# Fitting an antibody Fv to the aromatic and charged loops of a DUF1653 protein

A surface that mixes aromatic rings, prolines and charges poses a chemical problem: a binder must cover the nonpolar parts without stripping water from polar groups it cannot pair. The target here, a DUF1653 domain-containing protein from Gammaproteobacteria, presented such a site, built mostly from loops, with both acidic and basic side chains.

Target sequence: MAIKTGFYRHYKGPFYQVLALAHHSETNEELVLYRALYGDFGLWVRPLDMFVSNVEVAGELVPRFSFVSEQAPAELPELPQLPF

Starting antibody Fv: VH: EVQLVESGGGLVQPGGSLRLSCAASGFTFSDFKMNWVRQAPGKGLEWVGEILKKLWGSTTHYAESVKGRFTISRDDSKNSLYLQMNSLKTEDTAVYYCARFLLFPSPSMSEDENKDPWGQGTTVTVSS VL: DIVMTQTPLSLSVTPGQPASISCKSSQSLIYDDGETSLNWVLQKPGQSPQRLIYEVSNRDSGVPDRFSGSGSGTDFTLKISRVEAEDVGVYYCMQNLYGTTFGQGTKLEIK

Backbone model:
Amino acid sequence: MAIKTGFYRHYKGPFYQVLALAHHSETNEELVLYRALYGDFGLWVRPLDMFVSNVEVAGELVPRFSFVSEQAPAELPELPQLPF
Amino acid sequence: EVQLVESGGGLVQPGGSLRLSCAASGFTFSDFKMNWVRQAPGKGLEWVGEILKKLWGSTTHYAESVKGRFTISRDDSKNSLYLQMNSLKTEDTAVYYCARFLLFPSPSMSEDENKDPWGQGTTVTVSS
Amino acid sequence: DIVMTQTPLSLSVTPGQPASISCKSSQSLIYDDGETSLNWVLQKPGQSPQRLIYEVSNRDSGVPDRFSGSGSGTDFTLKISRVEAEDVGVYYCMQNLYGTTFGQGTKLEIK
Repeated sequence: MAIKTGFYRHYKGPFYQVLALAHHSETNEELVLYRALYGDFGLWVRPLDMFVSNVEVAGELVPRFSFVSEQAPAELPELPQLPF
Repeated sequence: EVQLVESGGGLVQPGGSLRLSCAASGFTFSDFKMNWVRQAPGKGLEWVGEILKKLWGSTTHYAESVKGRFTISRDDSKNSLYLQMNSLKTEDTAVYYCARFLLFPSPSMSEDENKDPWGQGTTVTVSS
Repeated sequence: DIVMTQTPLSLSVTPGQPASISCKSSQSLIYDDGETSLNWVLQKPGQSPQRLIYEVSNRDSGVPDRFSGSGSGTDFTLKISRVEAEDVGVYYCMQNLYGTTFGQGTKLEIK
């Protein structure tokens, strides 16, 4: 499986919800469809390779996004319903 | 020209109710999260709550100090934002502003898009 | 619940002198690979608030370059290199990433 759906945390702290994997219709590039769990809870896409990449923090490689759970973490506010 | 205009303020007794309105123009109202912010006399700005855009079902979030007493709503067909205030207390006395806060402002955005408009405010006085 | 703490709460400055205002958030305001949701808002006497600086350091259109913002994660600073009479008002730091929170405000006055 290219990516597990559910709740993730960016290495700098914010939470996101991965909803699906999609393909760019013109380039066939794999794109992760995800929702920011802050601000207006907007939908975003990011190349799969970038989403699953590691970043260097204090000389150590850590995941850019780490899977947290399949259910919403308790510290999040009430999430809006997805329109799909 | 983006404009926000509040109305409906006035004098009300403790325990009473009041409904504020905010008329929006110059932008596609339904595409934006909207906010209410208040300022008690001689005090700082206090966020009251928000209502998300139409795409997100107009979900609302509130400051703890008003939760359960205040209700934010919107009518996208009228470009209008509302604040229903119930069980009013003297500490709710303030100027009430509606505001649009851009979530991800960037230097690459046009000047018209990269704005946080505020209304001029409407005064609510809760007093015996 | 994010708390935004400003210091000082009041400044009295001789015209032409610098001013500096600190803002600390109880949580990191970083939301991307370096993007940070920290704004500065100015309320001049008798006026509605207006955004002055967005995303830590970007001046809004029409804001003089004597205003500069800086900071990281949780600690932010607004500096005015040479205070002018038109700069009087109350300055608020603001985050709008997790709901919206304002600092207590810093009243700037001219001596």

All structures and binding outcomes described here were computed, not measured. Antibody residues are marked HC (heavy chain) or LC (light chain), and numbering is sequential along each chain.

## LC D33→Q

Swapping LC D33→Q in CDR-L1 left predicted affinity about the same, and the starting design was retained. The aspartate had formed salt bridges with target R46 and R64 and a hydrogen bond with H10, whereas glutamine found no stable partner. LC Y31 also lost its backbone hydrogen bonds to the target. The contacts did not explain why these losses cost so little.

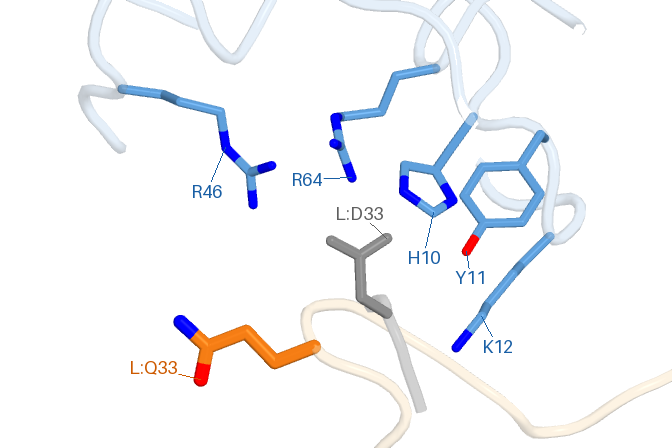
LC D33→Q, with the old side chain gray, the new one orange, and target residues including H10, R46 and R64 blue. In every panel, a dashed line is a polar contact in that particular model; a bond that most other predictions lack is treated as absent in the text.

## HC L52→E

The HC L52→E variant, in CDR-H2, was predicted to bind far more weakly and was dropped. Leucine had rested against target F41 and P80; with glutamate, the complex could not be modelled reliably. A charge was probably costly beside these nonpolar rings, which offer little to replace its surrounding water.

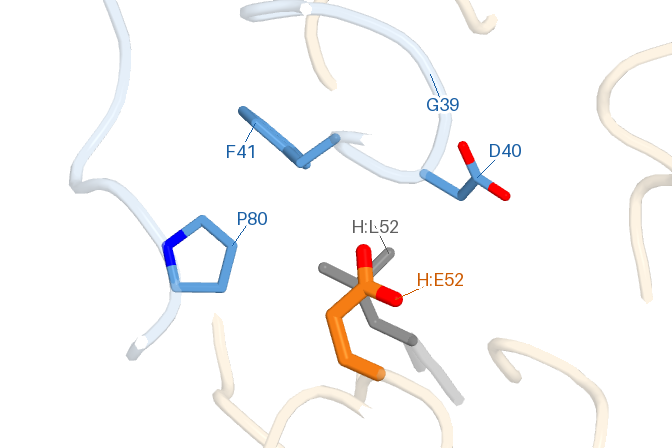
HC L52→E beside target G39, D40, F41 and P80.

## HC F104→R

With HC F104→R in CDR-H3, predicted affinity was higher, making this the best design so far. Phenylalanine had packed against target Y38 and W44. Arginine kept the W44 contact and hydrogen-bonded to Y38, suggesting that a long side chain with a polar tip suited this spot. Among other shifts, the salt bridge to target D40 passed from HC K53 to HC K33.

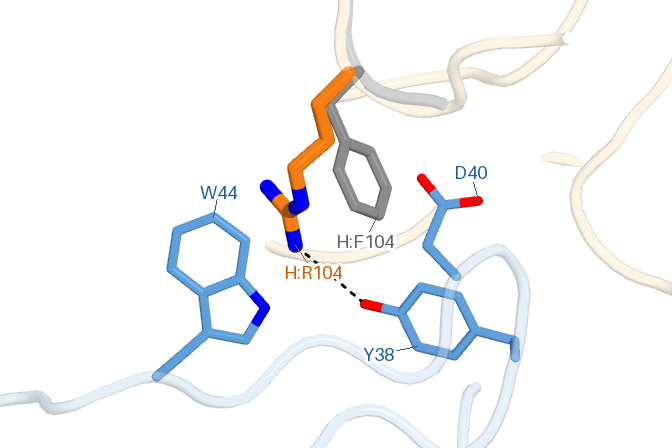
HC F104→R with target Y38, D40 and W44.

## LC D33→Q alongside HC R104

Repeated on the new background, LC D33→Q was predicted to bind worse, so aspartate stayed. Glutamine merely leaned on target R46, giving up both salt bridges and the H10 hydrogen bond, and two HC hydrogen bonds also disappeared. A neutral amide cannot balance arginine's charge, although the cost of that apparently depended on the rest of the interface.

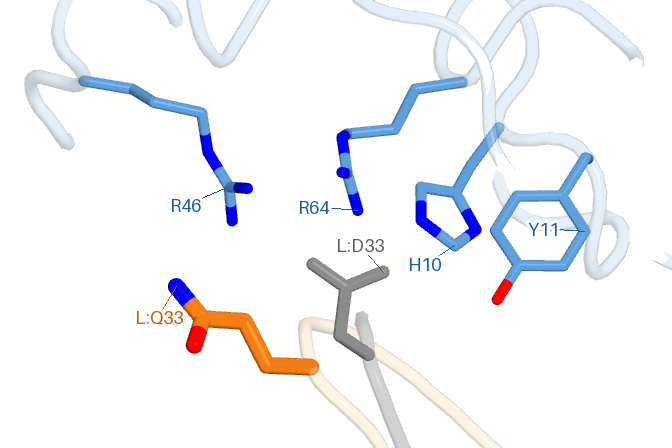
LC D33→Q near target H10, Y11, R46 and R64.

## HC W56→L

The CDR-H2 swap HC W56→L was predicted to be harmless, but offered no clear gain and was not adopted. Tryptophan had hydrogen-bonded to the backbone of target D40 and F41 and touched F41, L43, P80 and P83. Leucine retained F41 and P80 and added a backbone-to-backbone hydrogen bond with Q81, which may have offset the losses.

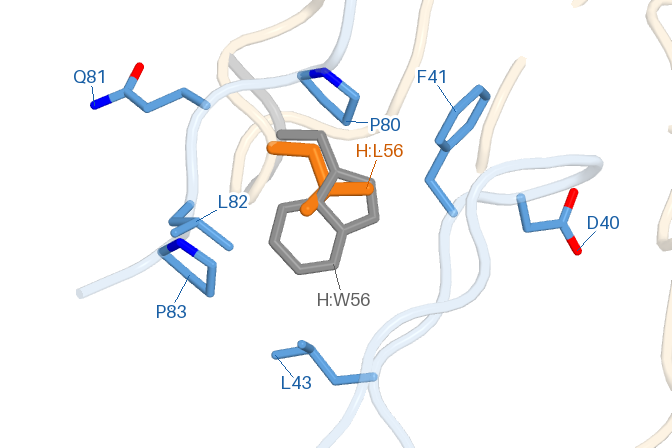
HC W56→L among target D40, F41, L43, P80, Q81 and P83.

## LC L97→F

Predicted affinity was lower with LC L97→F in CDR-L3, and leucine was kept. Both residues contacted target Y38 and made a backbone hydrogen bond with G39, while phenylalanine also reached P14. HC W56 gained contacts, but HC T59 and HC H61 lost packing against target E78 and P77, respectively. The larger ring may have shifted how the antibody sat.

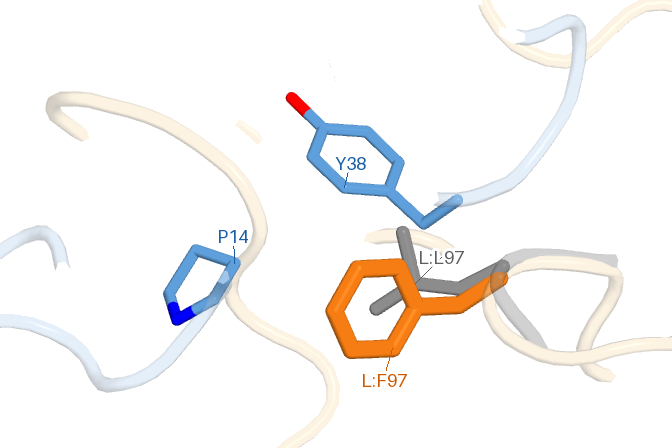
LC L97→F next to target P14 and Y38.

## HC L52→F and LC I30→D

A variant combining HC L52→F with LC I30→D in CDR-L1 was predicted to bind more tightly, and both swaps were carried forward. Phenylalanine preserved leucine's contacts with target F41 and P80 and added D40. The aspartate, like isoleucine, lay against target K12, without a salt bridge. Fuller packing or a complementary charge could have helped, but neither swap was tested alone.

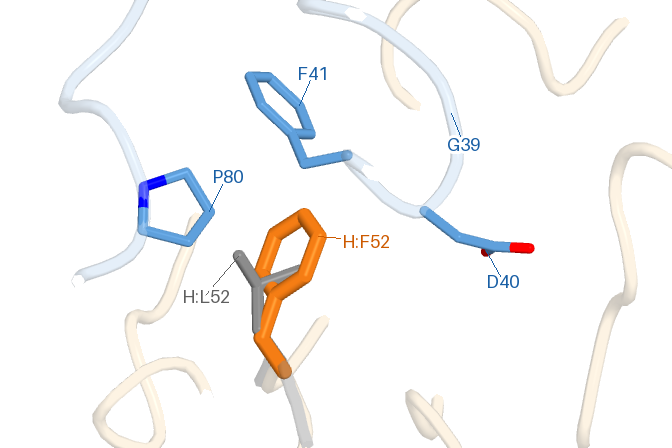
HC L52→F with target G39, D40, F41 and P80.

## LC D32→W and LC D33→W

Together, LC D32→W and LC D33→W were predicted to be very harmful and were discarded. The aspartates had both formed salt bridges with target R46, and LC D33 another with R64. The first tryptophan instead packed against target Y16, Y34 and W44, and the second against R46. Aromatic bulk seemed a poor substitute for charge pairing at this basic patch.

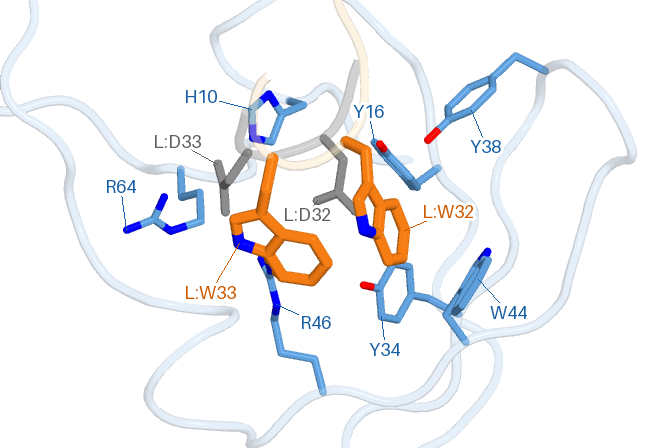
LC D32→W and LC D33→W amid target Y16, Y34, W44, R46 and R64.

## HC L103→F

HC L103→F, in CDR-H3, was predicted to bind better and became the best design so far. Leucine had touched target Y38 and G39, with a backbone hydrogen bond to D40; phenylalanine packed against all three. A flat ring plausibly covered this loop well enough to outweigh losing that bond and the HC K33 salt bridge.

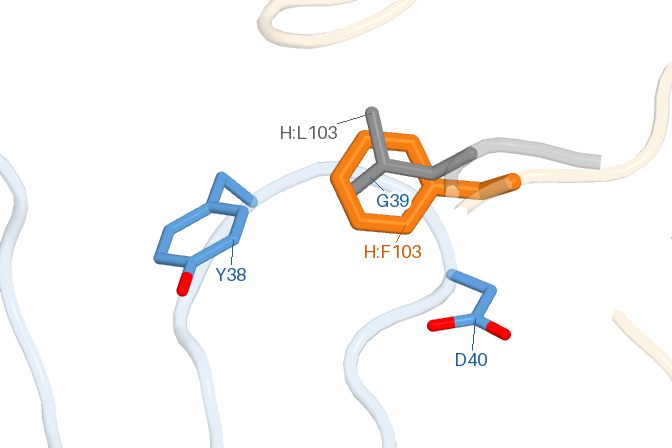
HC L103→F against target Y38, G39 and D40.

## HC G57→H and LC D32→M

Pairing HC G57→H in CDR-H2 with LC D32→M lowered predicted affinity, so neither was kept. Glycine had only grazed target Q81, while histidine packed against it and hydrogen-bonded to the L82 backbone. Methionine touched target W44 but lost aspartate's links to R46 and Y16, and HC W56 lost two hydrogen bonds. Either swap could have been responsible.

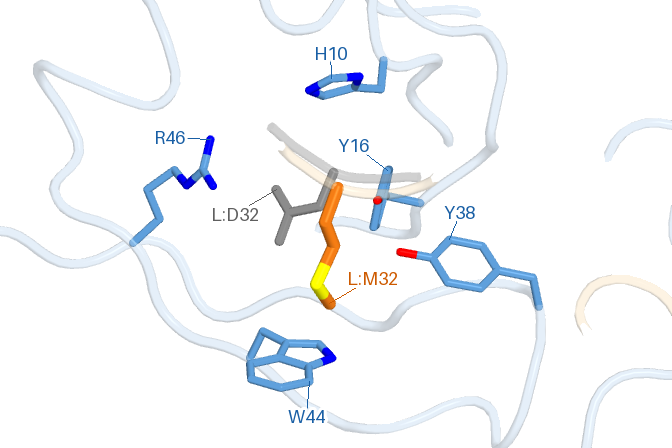
LC D32→M near target Y16, W44 and R46.

## LC D32→N

The LC D32→N variant was predicted to bind about as well as the best design so far, which stayed unchanged. Asparagine replaced the salt bridge to target R46 with a hydrogen bond, lost the backbone bond to Y16 and touched W44. A similarly sized polar partner for the arginine thus appeared sufficient here, even without a charge.

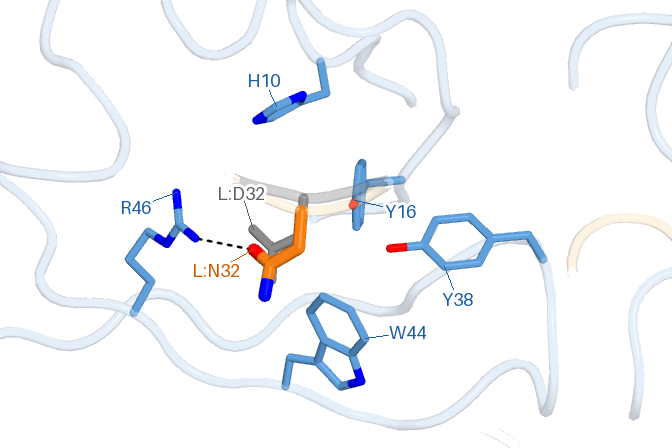
LC D32→N beside target Y16, W44 and R46.

## HC F103→Y and HC R104→T

Weaker binding was predicted for HC F103→Y with HC R104→T, and the pair was set aside. Tyrosine kept target G39 and D40 but lost Y38, while threonine, like arginine, touched W44. The added hydroxyl may have displaced the ring, or threonine may have lacked arginine's reach and charge; this variant could not separate the two.

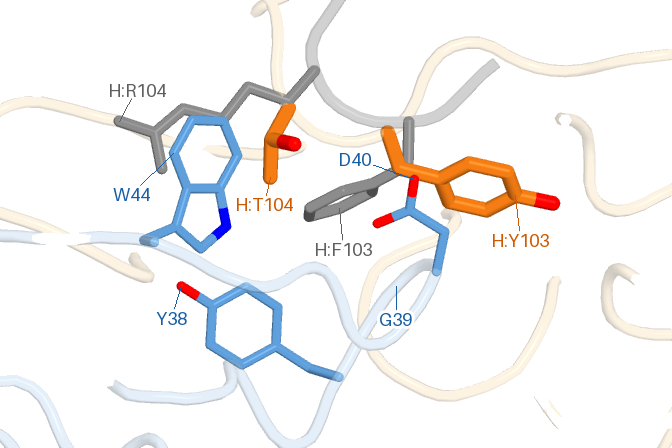
HC F103→Y and HC R104→T with target Y38, G39, D40 and W44.

## HC F52→I

On its own, HC F52→I was predicted to be harmful, so phenylalanine remained. Isoleucine still contacted target F41 and P80 but no longer reached D40. Since both side chains are hydrophobic, the difference suggested that the ring's size and shape mattered too.

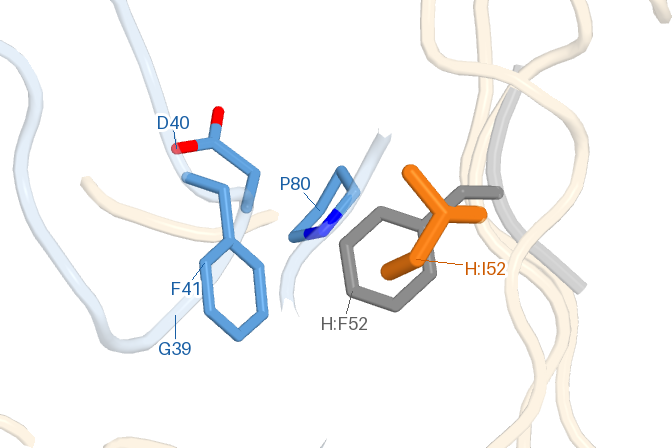
HC F52→I near target G39, D40, F41 and P80.

## HC R104→D and LC Y31→L

The variant carrying HC R104→D and the CDR-L1 swap LC Y31→L was predicted to bind worse and was dropped. Aspartate scarcely reached target W44, where arginine had packed, whereas leucine preserved tyrosine's contact with Y38. LC D33 also lost its hydrogen bond to target H10. Poorer coverage of W44 was one possible cause, though the smaller LC side chain could have contributed.

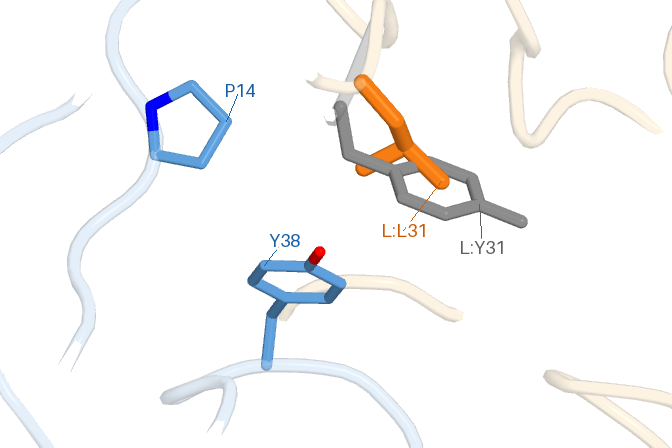
LC Y31→L beside target P14 and Y38.

## HC F103→D and LC Y98→F

Predicted affinity fell when HC F103→D accompanied LC Y98→F in CDR-L3, and neither was retained. Aspartate lost the ring's contact with target Y38 and, despite hydrogen-bonding to the D40 backbone, placed its negative charge near that residue's own. LC F98 touched target Y38 as tyrosine had. Repulsion was a plausible explanation, but the missing hydroxyl could not be excluded.

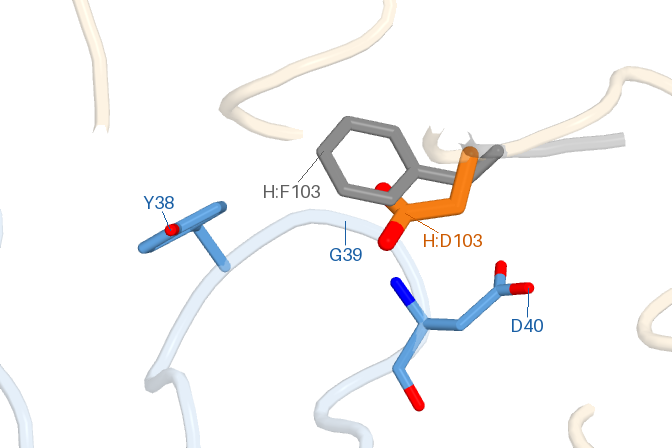
HC F103→D next to target Y38, G39 and D40.

## HC T59→R and LC L97→G

With HC T59→R in CDR-H2 and LC L97→G, the antibody was predicted to bind far worse, so both were rejected. Threonine had packed against target E78 and P80; arginine kept P80 and formed a salt bridge with E78. Glycine retained the backbone bond to target G39 but lost leucine's contact with Y38, and HC H61 lost packing against target F41 and P77. The new ion pair apparently could not make up for the looser fit, whichever swap caused it.

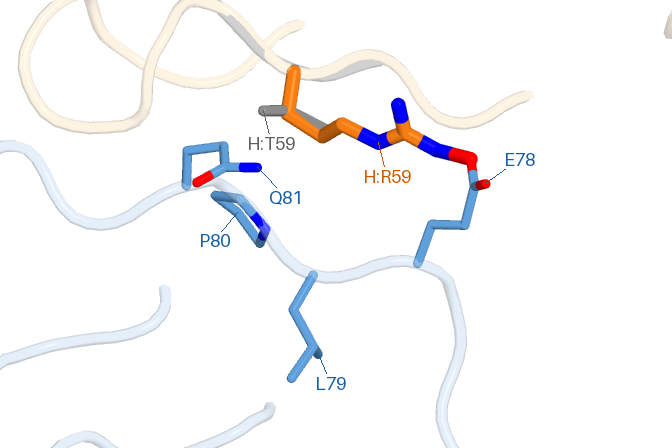
HC T59→R along target E78, L79, P80 and Q81.

## HC W56→L and LC G34→D

Combining HC W56→L with LC G34→D in CDR-L1 was predicted to be helpful, giving a new best design so far. Leucine kept target P80, P83 and the backbone bond to Q81, while giving up tryptophan's links to D40, F41 and L43. Aspartate, like glycine, only brushed target K12, but neighbouring LC D33 gained a backbone hydrogen bond to that lysine. The earlier neutral result for HC W56→L hinted at a role for LC D34, although the background had since changed.

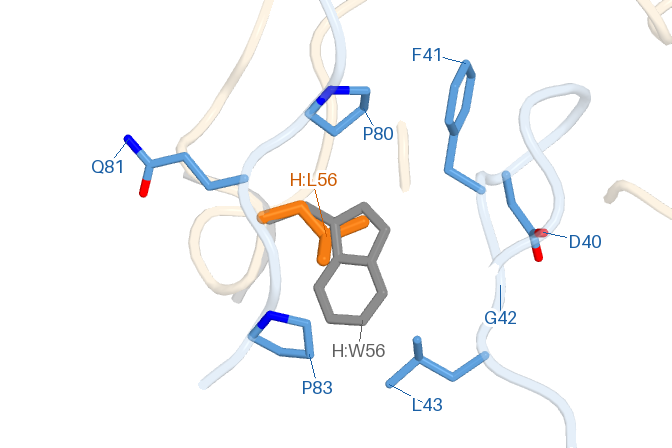
HC W56→L with target D40, F41, L43, P80, Q81 and P83.

## HC G57→H and LC Y98→F

The pairing of HC G57→H and LC Y98→F was predicted to bind more weakly and was not kept. Histidine again engaged target Q81 and L82, but adjacent HC L56 lost its bond to Q81 and its contact with P83. Phenylalanine preserved tyrosine's packing against target Y38. Glycine's backbone freedom may have suited the HC loop, though neither swap was ever tested alone.

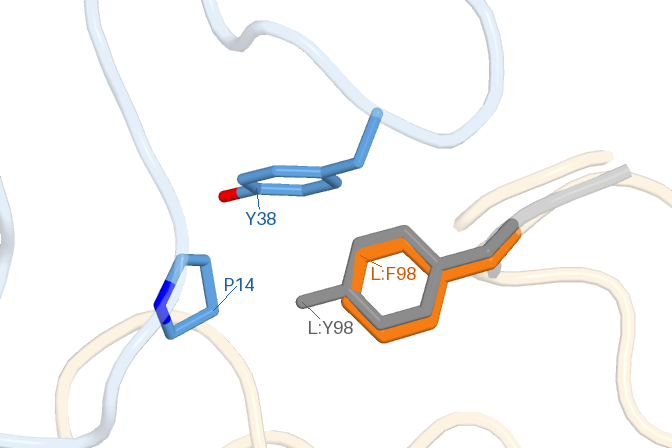
LC Y98→F near target P14 and Y38.

## The resulting design

The best design overall carried HC L52→F, W56→L, L103→F and F104→R, together with LC I30→D and G34→D. It was predicted to bind far more tightly than the start, with a confidently modelled interface.

Final sequences: VH: EVQLVESGGGLVQPGGSLRLSCAASGFTFSDFKMNWVRQAPGKGLEWVGEIFKKLLGSTTHYAESVKGRFTISRDDSKNSLYLQMNSLKTEDTAVYYCARFLFRPSPSMSEDENKDPWGQGTTVTVSS VL: DIVMTQTPLSLSVTPGQPASISCKSSQSLDYDDDETSLNWVLQKPGQSPQRLIYEVSNRDSGVPDRFSGSGSGTDFTLKISRVEAEDVGVYYCMQNLYGTTFGQGTKLEIK

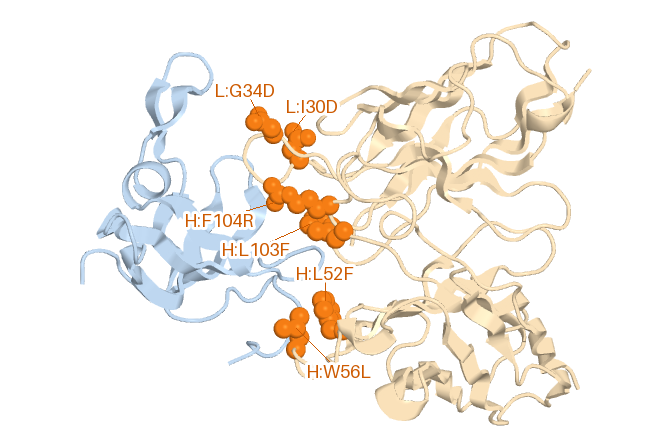
The whole final complex, with the target pale blue, the antibody pale orange and side chains that differ from the start as orange spheres.

## What this target wants from a binder

The predictions favored close packing around the target loop from Y38 to F41. That meant phenylalanines at HC 52 and HC 103, tyrosines at LC 31 and LC 98, and leucine at LC 97, with HC K33 and the LC L97 backbone hydrogen-bonding to target G39. Beside target W44, they preferred arginine to phenylalanine at HC 104. HC L55, L56, T59 and framework H61 covered the target's proline-rich tail, where leucine sufficed in place of tryptophan.

Opposite target K12, R46 and R64, the predictions favored an acidic CDR-L1, with aspartate at LC 33 and either aspartate or asparagine at LC 32. Support for aspartates at LC 30 and LC 34 came only from paired swaps.

They disfavored glutamate or isoleucine at HC 52 and phenylalanine at LC 97. Less certainly, paired variants argued against large nonpolar residues at LC 32 and LC 33, acids at HC 103 and HC 104, histidine at HC 57 and glycine at LC 97. An added contact often failed to raise predicted affinity when existing ones were lost along the way.